Scientist: The target is thiol reductase thioredoxin from Burkholderiales.

Target sequence: MGSQAVPALPASQDRAWWVVCFCAQWCGVCREFRDAFDALAQQQPALRMAWVDVEDDEDIVGDLDVETFPTILVAGEGRVRFFGPVLPQMAVLARMVAVLQAGKDEGEADAAAQALFQRVLGSR

Starting binder: SYMEMREIAEEIRREALEELRERGIKNAYVLVIPLREDEEEGAFFRALVLPDFDSGFEDWILVVPYRN

Every structure and outcome discussed here is a computational prediction, not a measurement.

What does Y29->M do in the binder's first strand?

Colleague: It ranks worse than the starting design, which stays the parent. A flexible thioether replaces an aromatic ring and its hydroxyl, but neither binder is placed reliably on the target, so contacts cannot explain the loss.

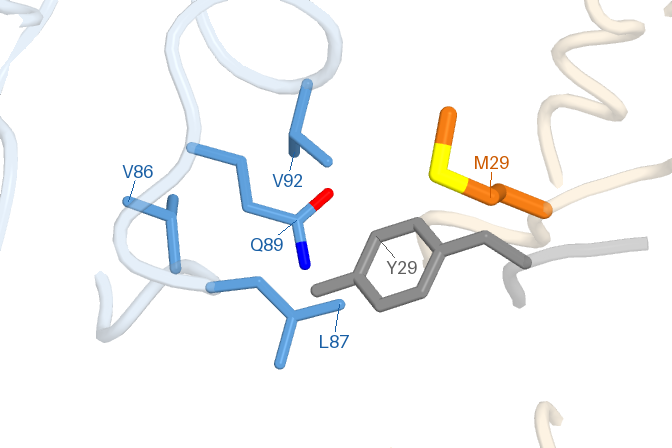
Y29->M, with the old side chain gray, the new one orange, and target residues V86, L87, Q89 and V92 blue. Only one of the repeated predictions is pictured each time, with dashes for its possible hydrogen bonds; the discussion ignores those that don't recur across predictions.

Scientist: And I61->A, in the third strand?

Colleague: That is a predicted loss. Alanine removes most of a branched hydrophobic side chain, though with both placements uncertain, I cannot tie this to any target contact.

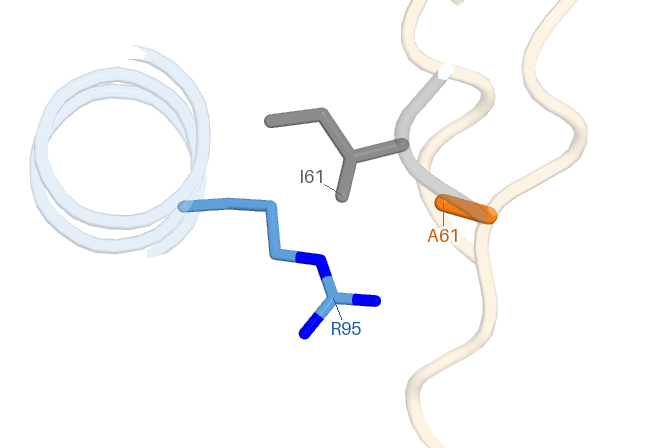
I61->A with target R95, the old binder laid onto the new pose.

Scientist: How does the loop edit D59->V fare?

Colleague: It also ranks worse. Valine trades a negative charge for a nonpolar branch. The model again settles on no binding arrangement, leaving the cause open.

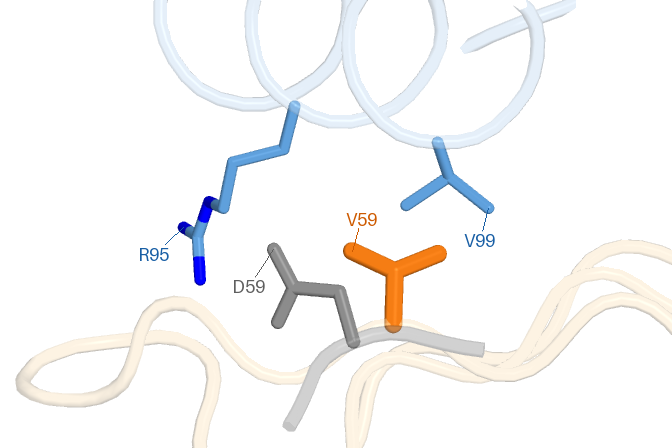
D59->V with target R95 and V99.

Scientist: What about R46->E, in the second strand?

Colleague: By the model, this variant is less likely to bind. The edit reverses a charge, but there are no trustworthy contacts to compare before and after.

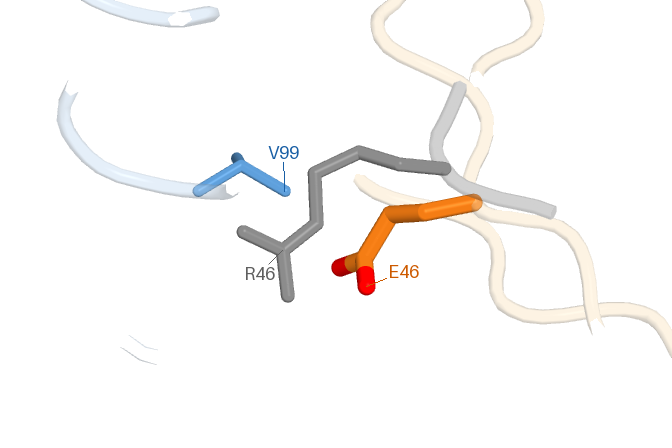
R46->E with target V99, the old binder laid onto the new pose.

Scientist: What happens with F53->E, in a loop?

Colleague: The modelled interface improves, and this variant becomes the parent. The binder now has a defined position, with its E53 just grazing target R95. A carboxylate plausibly suits that positive neighbour better than a phenyl ring, though so light a contact is only a partial explanation.

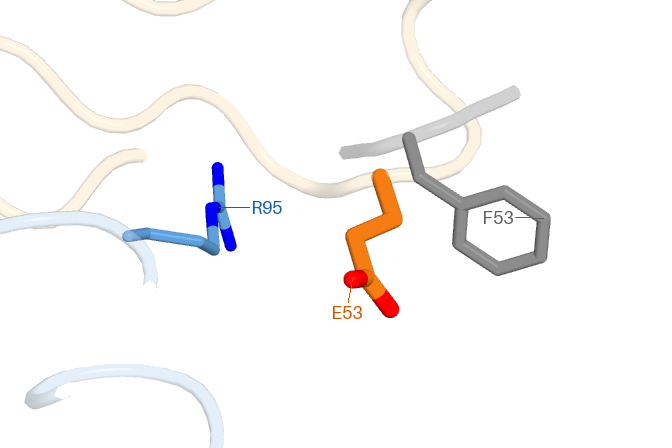
F53->E with target R95.

Scientist: And M3->K, in the first helix?

Colleague: It ranks better and is carried forward. Neither side chain keeps a steady contact with the target. Elsewhere, binder L31 now rests against target M96, and binder L35 gains a backbone-to-backbone hydrogen bond with target D110. The benefit seems indirect, perhaps because lysine suits an exposed helix surface.

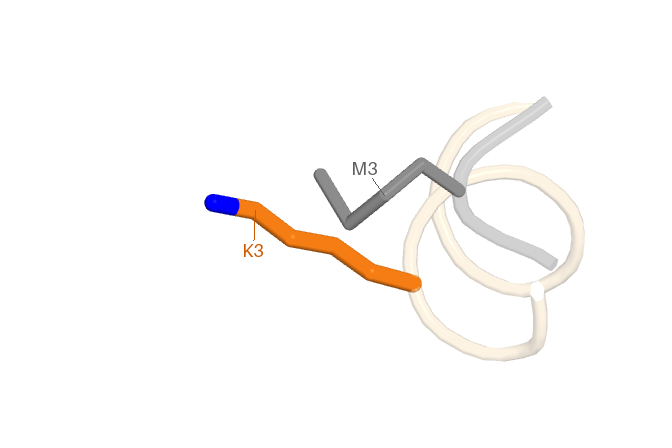
M3->K, with no target residue near enough to draw.

Scientist: What does R46->F do in the second strand?

Colleague: It brings a large predicted loss. In the parent, binder R46 hydrogen-bonds to the backbone of target R81. Phenylalanine's side chain cannot donate that bond, which may be why the variant has no reliable placement.

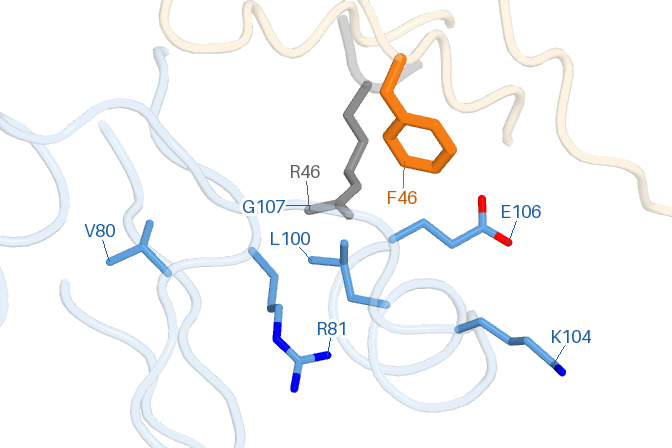
R46->F, with the variant laid onto the parent's pose and target residues including V80, R81 and L100.

Scientist: How about L35->D, in the first strand?

Colleague: The modelled interaction gets weaker. Binder L35 lies against target E108 and bonds backbone to backbone with target D110. Aspartate loses that packing and makes its backbone bond with E108 instead, while binder L48 loses touch with target M96. An added negative charge probably sits poorly beside this acidic loop.

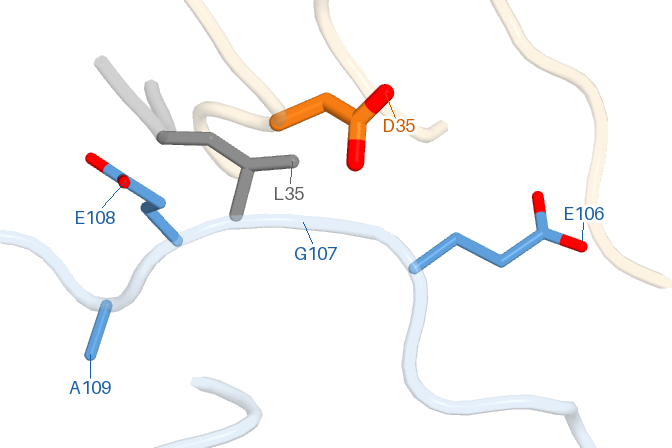
L35->D with target E106, G107, E108 and A109.

Scientist: And L48->F, in the second strand?

Colleague: That ranks far worse. Binder L48 nestles among target F82, M96, V99 and L100, whereas the variant cannot be placed with confidence. Both side chains are hydrophobic, so the likely problem is fitting a larger, rigid ring into that patch.

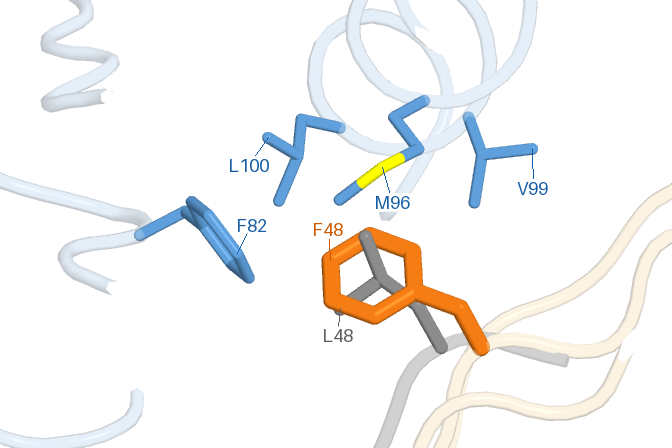
L48->F with target F82, M96, V99 and L100.

Scientist: What comes of I33->S, in the first strand?

Colleague: A large predicted gain, making this the new parent. Isoleucine contacts target F82. Serine keeps that contact, adds target F83 and hydrogen-bonds to its backbone. Binder Y2 also settles against target D65, V66 and F83. The small hydroxyl side chain seems to satisfy a backbone group while letting the binder's helix approach.

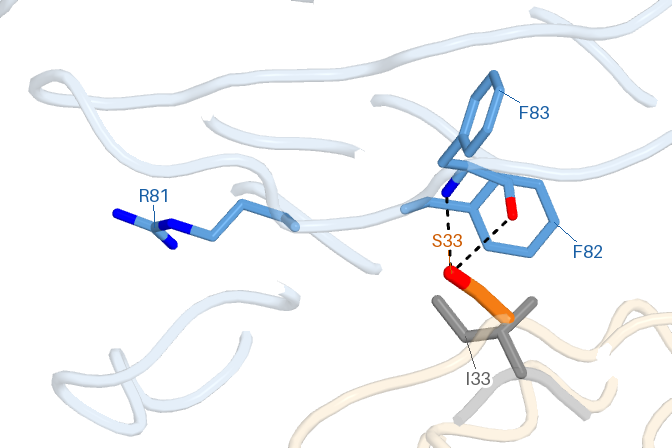
I33->S with target R81, F82 and F83.

Scientist: Further along that strand, what about R36->G?

Colleague: The modelled interface deteriorates. Binder R36 lies against target E108 and forms a salt bridge with it, while glycine hardly reaches it. Binder R46 also loses its packing against target R81. Removing the charge pair is a likely cause, and glycine may loosen the strand too.

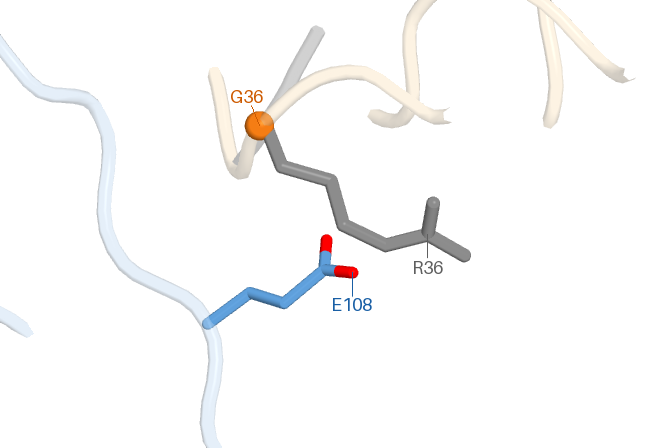
R36->G with target E108.

Scientist: How does Y2->R fare in the first helix?

Colleague: By the model, it is far less likely to bind. Tyrosine spans target L64, D65, V66 and F83, and arginine retains only D65. Binder R6 loses target P85, and binder P34 and L35 lose target D110. New contacts appear, from binder P34 to target F83 and from binder R36 to target V80 and D105, but apparently do not compensate. The ring seems to seat the helix.

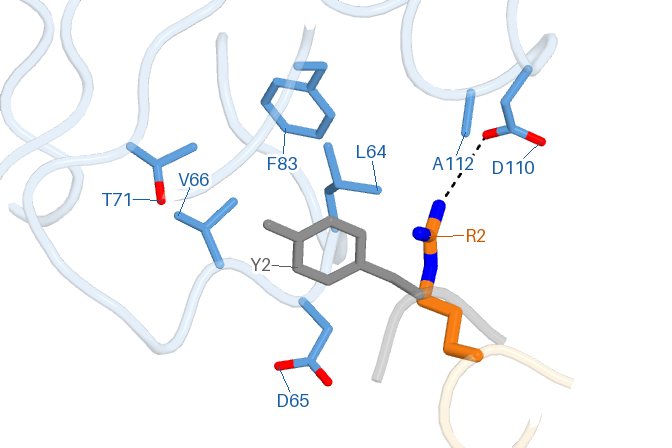
Y2->R with target residues including L64, D65, V66 and F83.

Scientist: And L31->A, in the first strand?

Colleague: The modelled interaction gets stronger, so the edit joins the parent. Leucine touches target F82, V86 and M96, while alanine touches only F82. Those contacts alone do not explain the gain, though less bulk may let the surrounding surfaces fit more comfortably.

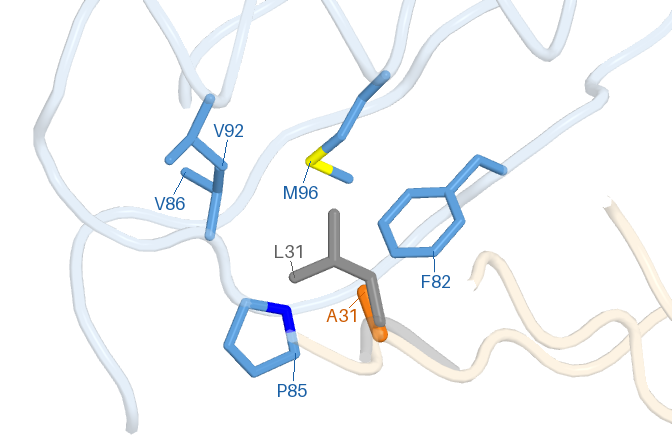
L31->A with target F82, P85, V86, V92 and M96.

Scientist: What does R6->K do in the first helix?

Colleague: It ranks worse. Arginine rests against target P85, whereas lysine hydrogen-bonds to target T68, and binder Y2 loses target V66. Since the charge is unchanged, arginine's reach and flat end group may be what matter.

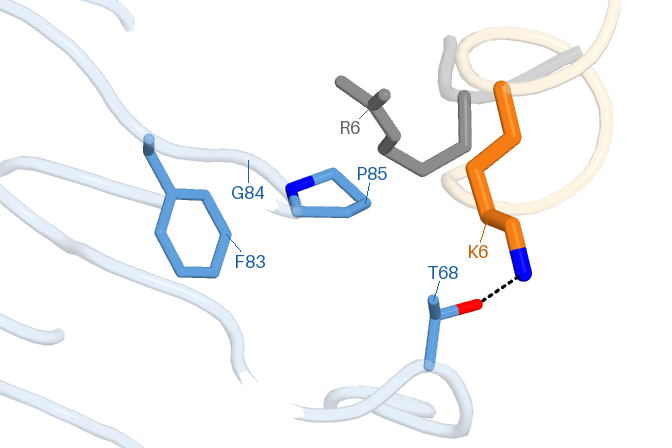
R6->K with target T68, F83, G84 and P85.

Scientist: And W60->M, in the third strand?

Colleague: The ranking is essentially unchanged, and the parent keeps tryptophan. Either side chain only brushes target V99, which suggests that the large ring adds little to the interface.

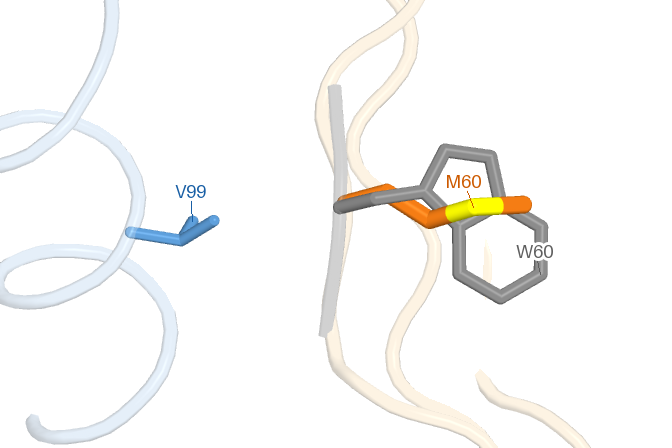
W60->M with target V99.

Scientist: What about the loop edit D59->Q?

Colleague: The modelled interaction gets much weaker. Binder D59 forms a salt bridge with target R95 and touches target V99. Glutamine keeps the V99 contact but offers R95 only a hydrogen bond, and binder L48 loses V99. Negative charge appears important here, consistent with the earlier loss for valine.

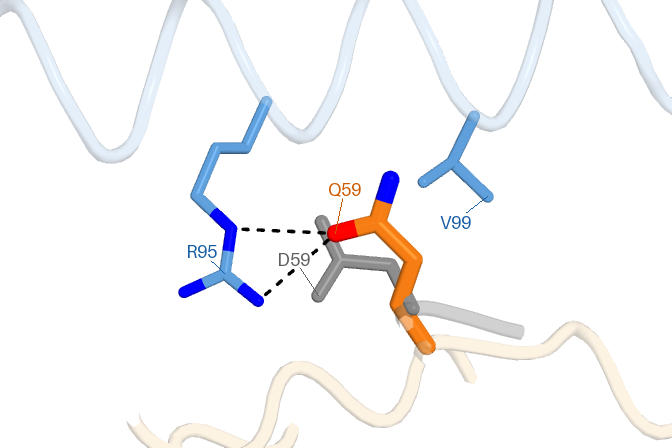
D59->Q with target R95 and V99.

Scientist: How does E53->Q compare with the parent?

Colleague: It ranks about level, so glutamate stays. The salt bridge from this loop position to target R95 gives way to simple packing at no evident cost. The earlier gain from F53->E may therefore owe more to replacing phenylalanine with a polar residue than to adding a charge.

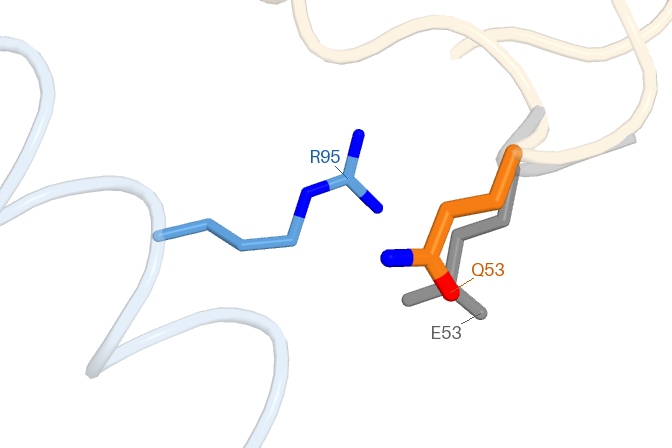
E53->Q with target R95.

Scientist: And L50->H, in the second strand?

Colleague: The modelled interface deteriorates sharply. Both residues lie against target R95, but binder P34, L35 and L48 lose their packing with target D110, E106 and V99, respectively. Binder R6 does gain a hydrogen bond to the backbone of target F83. The more polar ring may shift the binder as a whole.

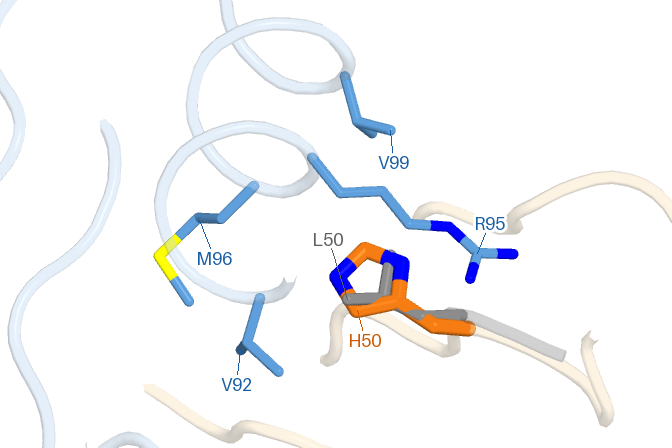
L50->H with target V92, R95, M96 and V99.

Scientist: Which design ranks best overall?

Colleague: The one carrying F53->E + M3->K + I33->S + L31->A. It ranks far better than the start, and its interface is predicted with confidence.

Final binder: SYKEMREIAEEIRREALEELRERGIKNAYVAVSPLREDEEEGAFFRALVLPDEDSGFEDWILVVPYRN

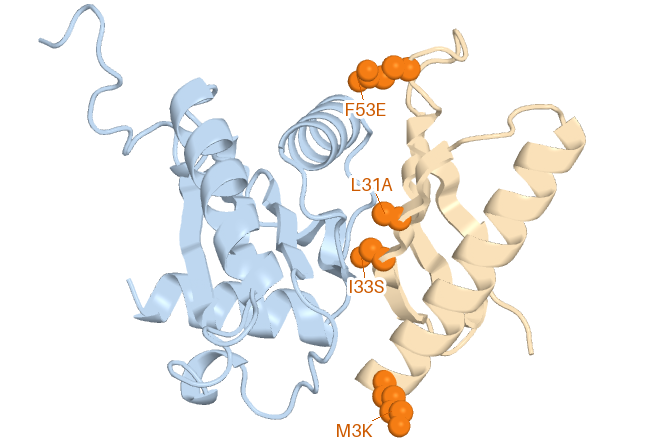
The final complex, with the target pale blue, the binder pale orange and side chains that differ from the start as orange spheres.

Scientist: So what does this target want from a binder?

Colleague: The predictions favor hydrophobic side chains of the right shape. Binder L48 fits the target patch of F82, M96, V99 and L100, binder L50 lies along target R95, and the ring of binder Y2 covers target L64, D65, V66 and F83. In the final model, binder Y29 meets target L87 and V92, and binder I61 meets target V99 and L100. On the first strand, small residues are preferred at binder positions 31 and 33.

They also favor hydrogen bonds to the target's backbone, from binder S33 to F83, R46 to R81, and the L35 backbone to D110. Charge appears useful at binder D59, opposite target R95, and at binder R36, whose salt bridge to target E108 appears in an earlier parent but not in the final model. Binder position 53 accepts glutamate or glutamine, position 6 prefers arginine to lysine, and lysine at 3 seems to help indirectly.

The models argue against phenylalanine at binder positions 46 or 48, histidine at 50, arginine at 2, aspartate at 35, glycine at 36, and removing the negative charge at 59.